Interviewer: What is the target?

Designer: A homeobox domain-containing protein from a fungus of uncertain classification; the sequence may be just one domain of it. The site is a helical surface where hydrophobic side chains lie among charged and polar ones.

Interviewer: The target sequence is: RPKRKRITPDQLHILTELFQQTDTPNHDLREKIAKKLNMTNREVQVWFQNRRAKVNRLRLQQQQQQQ

The starting binder, a nanobody, is: EVQLVESGGGLVQAGDSLRLSCTASGRTITIINMAWFRQAPGKEREFVSVINLILGRTDYADSVRGRFSISADSAKNTVYLQMNSLKPEDTAVYYCAVPGKASLRLSRDLSSYGHWGQGTQVTVSS

Predicted structure:
Amino acid sequence: RPKRKRITPDQLHILTELFQQTDTPNHDLREKIAKKLNMTNREVQVWFQNRRAKVNRLRLQQQQQQQ
Amino acid sequence: EVQLVESGGGLVQAGDSLRLSCTASGRTITIINMAWFRQAPGKEREFVSVINLILGRTDYADSVRGRFSISADSAKNTVYLQMNSLKPEDTAVYYCAVPGKASLRLSRDLSSYGHWGQGTQVTVSS
């Protein structure tokens, strides 16, 4: 279960750039991201999980509109 | 509101080694890449090396590849430049720099960098 935490605009920007490079960082990469952004590994993991779900929903919506 | 302070410069003989460091303070959470540039008297400031603090990727100018090594200690917001096999043509003021915009991409372009240290002098005598 995610901790209540506000992602700052700077953190969001970096996380979004990282997502473009990989949507499922391994444990070691999550530790590096967490340390740099002052987050826990779990918080990073949850952010990527939520982002993948969002991207999937938008992709499916786009496919439906094309049909 | 990022401050960069270089140290480690000095006078050495050709063939010697020297290690520079640069520590960032202030708004450091946005610092993803840190770079070294240098400027010799009468010349334009030129790219030396850059490191990505998250991914660990590095790049080097061709003139220093194999002789210089860039590394970082993210916990201390510090980047290092290990300079081996120094030559008189390496004589310059060495500057630490951070891009104006946070990005994962490495850049050699001077125009990408918006925050600069005051520089540290490296002099290599023959």

How do they meet?

Designer: With each chain numbered sequentially, the binder's CDR1 reaches target D10, Q11, I14, K36 and L37. CDR2 meets L18 and K36, and CDR3 meets H13, E17 and L18. Every structure and binding effect here is a computer prediction, not a measurement.

Interviewer: What does S112->E do to the binder?

Designer: S112, in CDR3, has no lasting contact with the target. The change is predicted to leave binding about the same. Glutamate makes no steady contact either, so the starting design remains the current lead.

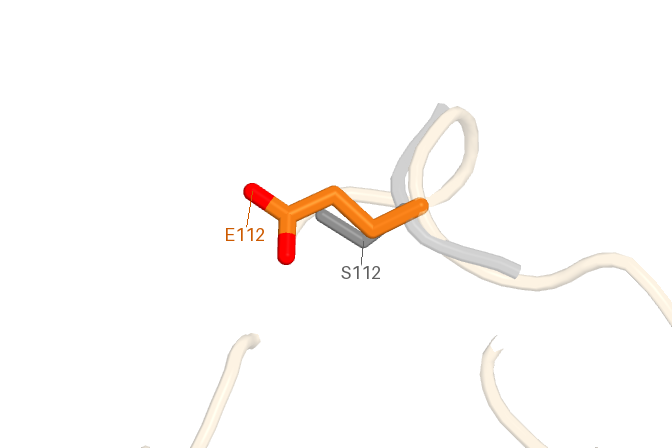
S112->E, with no target residue near enough to draw; close-ups show the old side chain in gray, the new in orange and target residues in blue. Only one of the repeated predictions is pictured each time, with dashes for its possible hydrogen bonds; the description keeps to bonds found in a majority of the models.

Interviewer: And T30->V, in CDR1?

Designer: T30 rests against target D10. Predicted binding is essentially unchanged. Valine, similar in size but without the hydroxyl, only grazes K36 and L37, probably too lightly to matter.

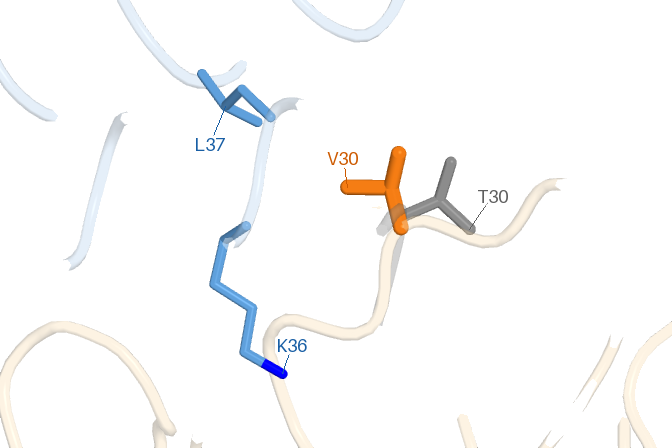
T30->V near target K36 and L37, with the old binder laid onto the new pose.

Interviewer: What about T30->I?

Designer: This replaces the same threonine on D10, and it is predicted to improve binding. Isoleucine touches D10 and also packs against target L37. Its extra carbon over valine plausibly gives it the reach for a useful hydrophobic contact. This design becomes the current lead.

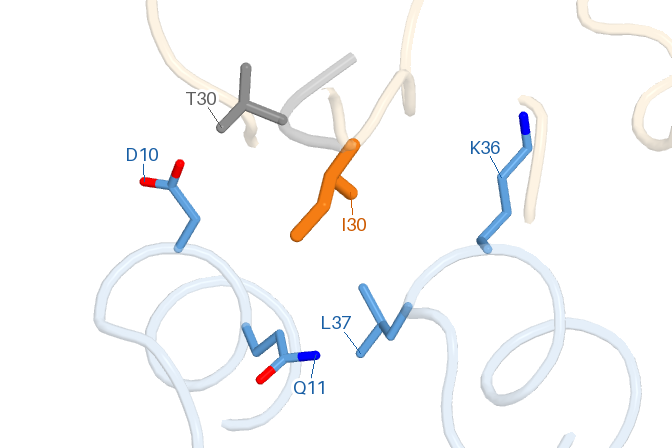
T30->I with target D10, Q11, K36 and L37.

Interviewer: How does I54->L fare?

Designer: In the current lead, I54 of CDR2 lies against target K36. No real difference in binding is predicted. Leucine settles against L18, K32 and I33 instead, and binder K101 picks up target H13. This looks like an even trade between similarly sized side chains, and I54 stays.

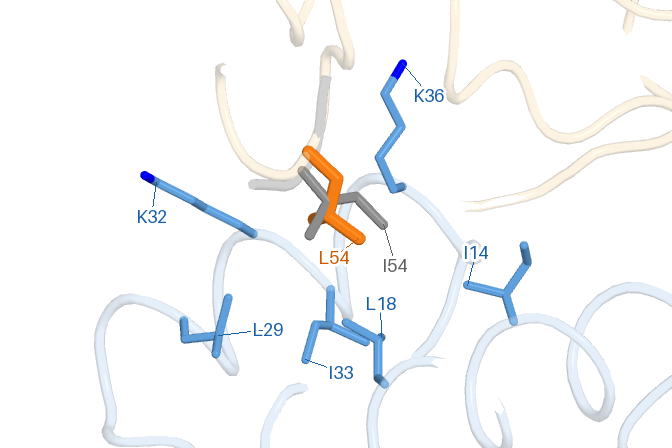
I54->L among target L18, K32, I33 and K36.

Interviewer: What happens with L104->Y?

Designer: L104, in CDR3, packs against target E17 and L18 and has a backbone hydrogen bond to E17. The change is predicted to impair binding severely. No reliable bound arrangement emerges, so I can only infer that the larger, rigid ring fits poorly there.

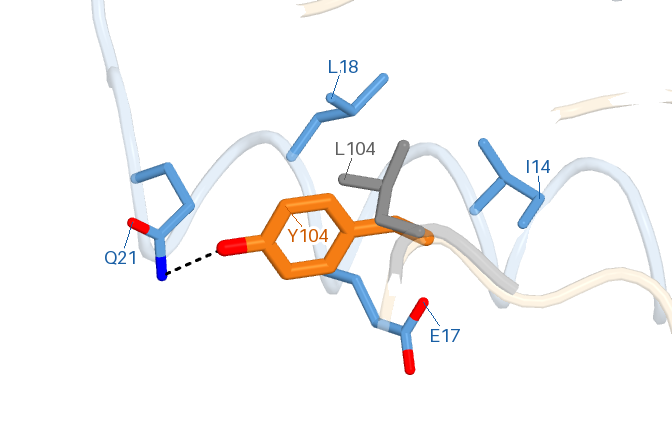
L104->Y with target I14, E17, L18 and Q21.

Interviewer: And I32->K?

Designer: I32, in CDR1, sits on target I14. Lysine is predicted to impair binding greatly, and the binder's placement becomes uncertain. A likely reason is that it puts a charge against a hydrophobic side chain, with the positive K36 nearby.

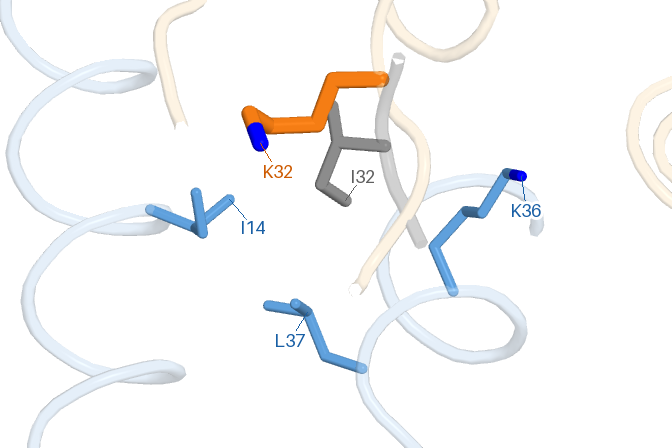
I32->K with target I14, K36 and L37.

Interviewer: What of L53->R + A102->V + S103->P?

Designer: L53, in CDR2, leans on target K36. In CDR3, A102 touches I14 and S103 hydrogen-bonds to E17. Together the changes are predicted to impair binding sharply, leaving no trustworthy pose. Arginine might repel K36, valine might crowd I14, or proline might distort the loop, but these effects can't be separated.

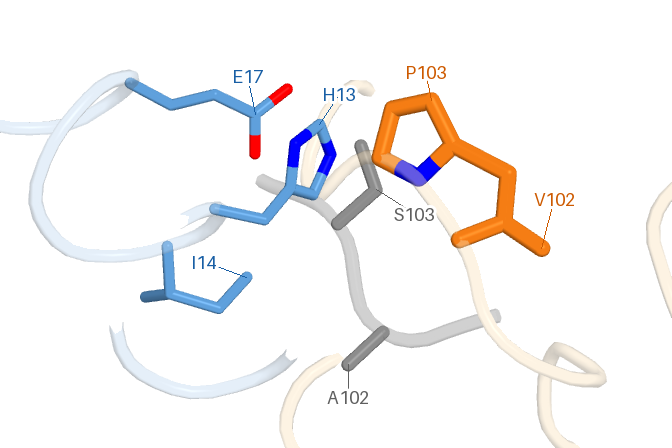
A102->V + S103->P with target H13, I14 and E17, the variant laid onto the earlier design's pose.

Interviewer: How about L55->K?

Designer: L55, in CDR2, packs against target L18. This design is predicted to impair binding. Lysine forms a hydrogen bond to Q21 but gives up L18, which suggests the polar contact doesn't repay the lost hydrophobic one.

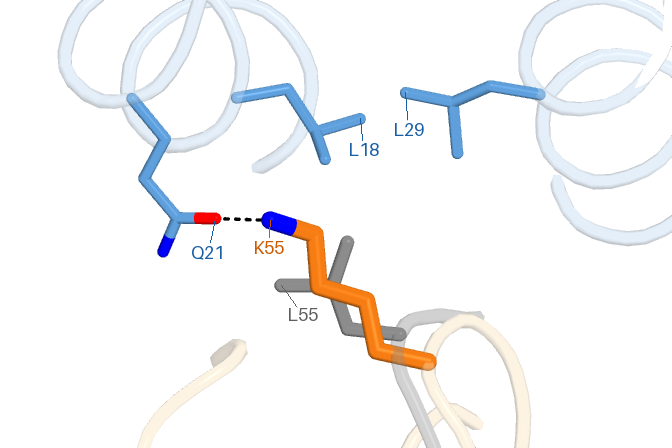
L55->K with target L18, Q21 and L29.

Interviewer: What does I54->F do?

Designer: It replaces the isoleucine lying on K36, and is predicted to impair binding heavily. The complex has no dependable geometry. Since leucine is tolerated, the aromatic ring is probably too bulky for this spot.

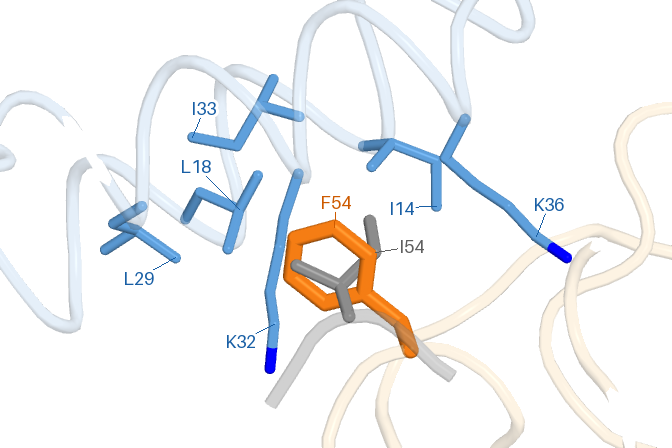
I54->F among target I14, L18, L29, K32, I33 and K36.

Interviewer: And I30->S?

Designer: I30 touches target D10 and L37. Serine is predicted to impair binding. It only brushes D10, and the surrounding contacts shift. Binder T28 gains a backbone hydrogen bond to K36, and I29 meets Q11 and L37. Meanwhile L53 leaves K36, R57 loses its hydrogen bond to Q21, and framework S74 loses its backbone bond to K36. Serine seems too small to stand in for isoleucine.

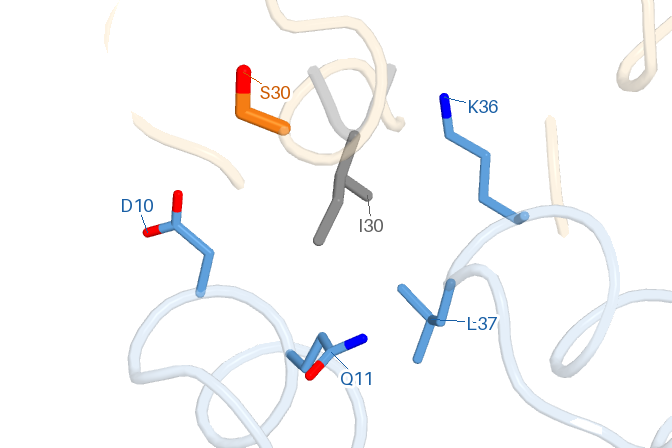
I30->S with target D10, Q11, K36 and L37.

Interviewer: What about I30->S + A102->W + S103->A?

Designer: The old residues contact D10 and L37, I14, and E17, respectively. The combination is predicted to impair binding. Tryptophan spreads across D10, Q11, I14 and L37, while S30 skims K36 and A103 skims I14. I30->S is unfavorable by itself, so tryptophan can't be singled out, but its broad contact doesn't rescue the design.

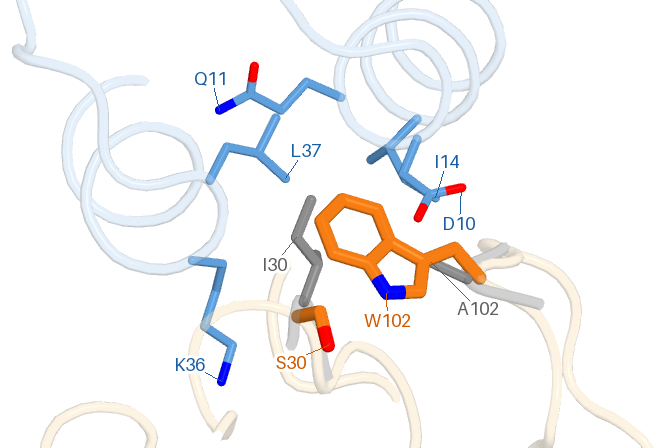
I30->S + A102->W with target D10, Q11, I14, K36 and L37.

Interviewer: How does I30->V + I32->T + R57->S come out?

Designer: I30 lies on D10 and L37, I32 on I14, and R57 of CDR2 hydrogen-bonds to Q21. These changes are predicted to impair binding. V30 retains only L37, T32 still touches I14, and S57 has no stable partner, though A102 gains a backbone hydrogen bond to H13. Smaller side chains may cover the site less well, but the cost can't be assigned to one.

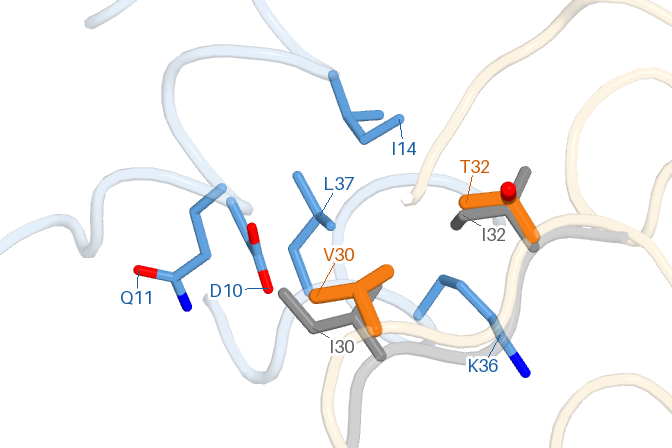
I30->V + I32->T with target D10, Q11, I14, K36 and L37.

Interviewer: And I30->E + I54->D + R57->T?

Designer: I30 contacts D10 and L37, I54 contacts K36, and R57 bonds to Q21. The set is predicted to impair binding drastically, with no convincing placement of the binder. Glutamate could repel D10, and aspartate could be costly near L18 and I33, though neither is examined alone.

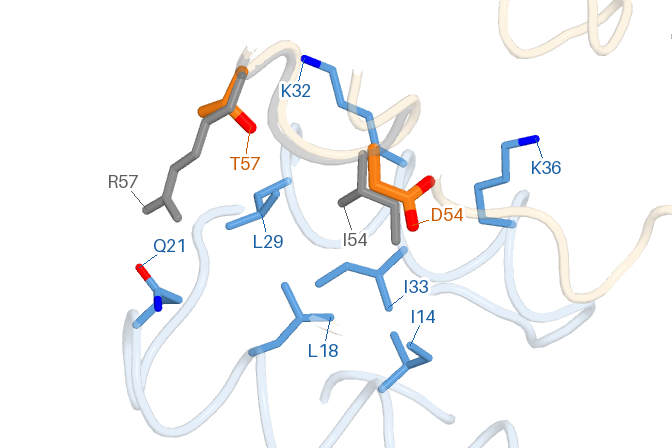
I54->D + R57->T with target L18, Q21, I33 and K36, the variant laid onto the earlier design's pose.

Interviewer: What does S103->A do by itself?

Designer: S103 hydrogen-bonds to target E17. Binding is predicted to hold roughly steady. Alanine lacks the hydroxyl and only lightly touches I14 and E17, so that bond appears dispensable. The current lead still carries just T30->I.

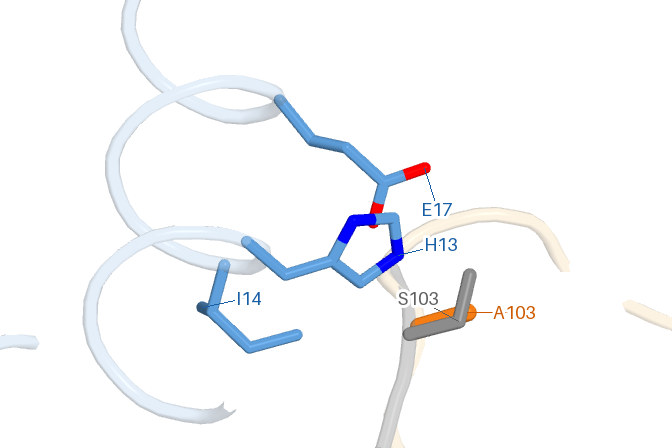
S103->A with target H13, I14 and E17.

Interviewer: What about I31->D?

Designer: I31, in CDR1, has a backbone hydrogen bond to target K36. The change is predicted to improve binding. Aspartate keeps that bond and adds a salt bridge to K36, likely putting an underused side chain to work. Binder I29 now packs against D10, Q11 and I14, while I30 leaves L37, and the S74 bond to K36 and S103 bond to E17 disappear. This design becomes the current lead.

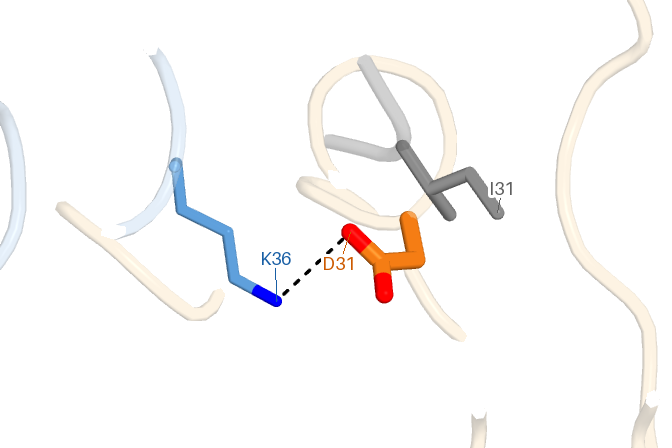
I31->D with target K36.

Interviewer: How does A102->P + L104->I + S112->E compare?

Designer: A102 now rests on target D10 and I14, L104 on I14, E17 and L18, and S112 on nothing consistently. The design is predicted to leave binding much as it is. P102 and I104 pack against the same partners, I104 has a backbone hydrogen bond to E17, and E112 stays uninvolved. S74 gains a backbone bond to K35 and S103 regains E17, without evident benefit. The current lead stands.

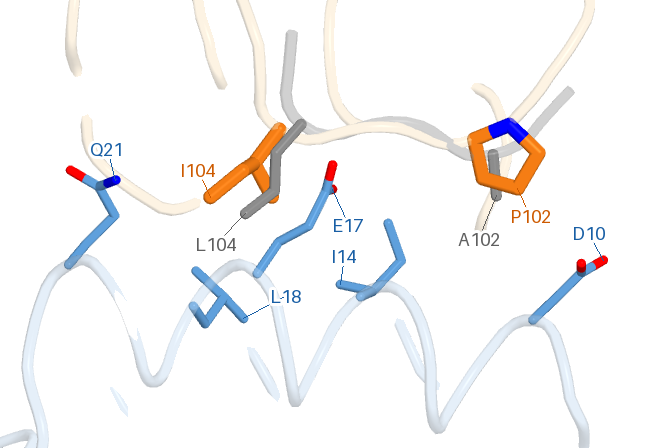
A102->P + L104->I with target D10, I14, E17, L18 and Q21.

Interviewer: And L53->Q + A102->P + L104->I?

Designer: L53 lies against target K36, A102 against D10 and I14, and L104 against I14, E17 and L18. This combination is predicted to improve binding, and it becomes the current lead. Each new residue keeps those partners. The backbones of binder I29 and target K36 now hydrogen-bond, and S74 gains a backbone bond to K35, while D31 loses its backbone bond to K36.

The comparison with the previous design points toward Q53, whose polar side chain may suit a lysine neighbor. But position 112 also differs, and Q53's own contact doesn't explain the gain.

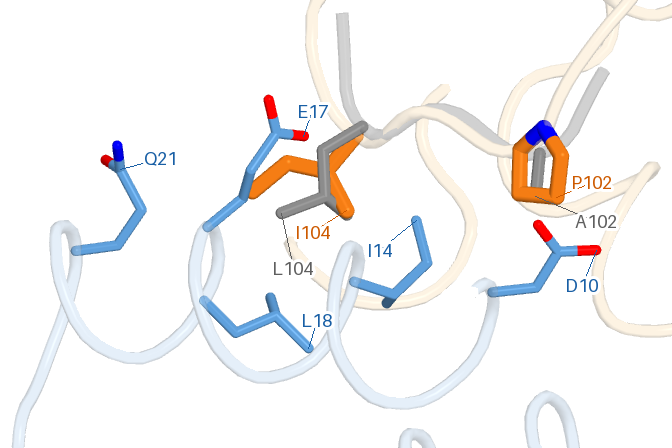
A102->P + L104->I in the Q53 design, with target D10, I14, E17, L18 and Q21.

Interviewer: Which design is best overall?

Designer: That one, carrying T30->I + I31->D + L53->Q + A102->P + L104->I. It is predicted to improve binding greatly over the start, and its interface is modelled with confidence.

Its sequence is: EVQLVESGGGLVQAGDSLRLSCTASGRTIIDINMAWFRQAPGKEREFVSVINQILGRTDYADSVRGRFSISADSAKNTVYLQMNSLKPEDTAVYYCAVPGKPSIRLSRDLSSYGHWGQGTQVTVSS

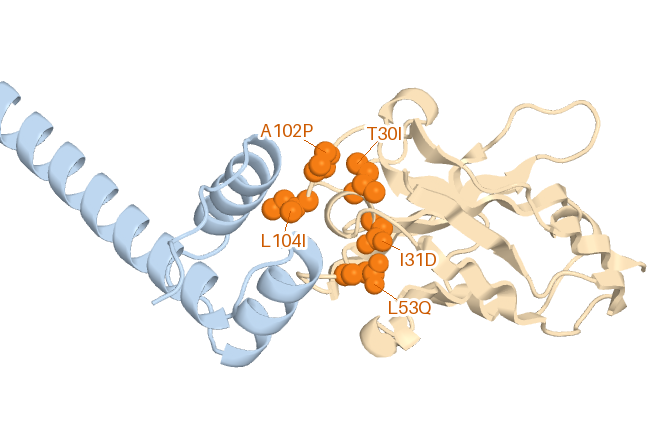
The whole final complex, with the target pale blue, the binder pale orange and side chains that differ from the start as orange spheres.

Interviewer: What does this target want from a binder?

Designer: The predictions favor medium-sized aliphatic side chains over its hydrophobic patch. Binder I29 covers target Q11, I14 and L37, I32 sits on I14, I54 on L18 and I33, L55 on L18, and I104 on I14 and L18. The compact P102 fits against D10 and I14. Isoleucine is also favored at 30, although it isn't among the final design's main contacts.

Around that patch, they favor complementary charges: binder R27 with target D10, R105 with E17, and D31 with K36. K36 is a hub, also met by binder T28, I29, I32, Q53, I54 and framework N77. Position 112 and the hydroxyl at 103 seem to matter little.

They disfavor aromatic bulk, as in F54 and Y104, lysine at 32 or 55, and shrinking position 30 to serine. Charge appears to pay where it finds an opposite partner without displacing hydrophobic packing.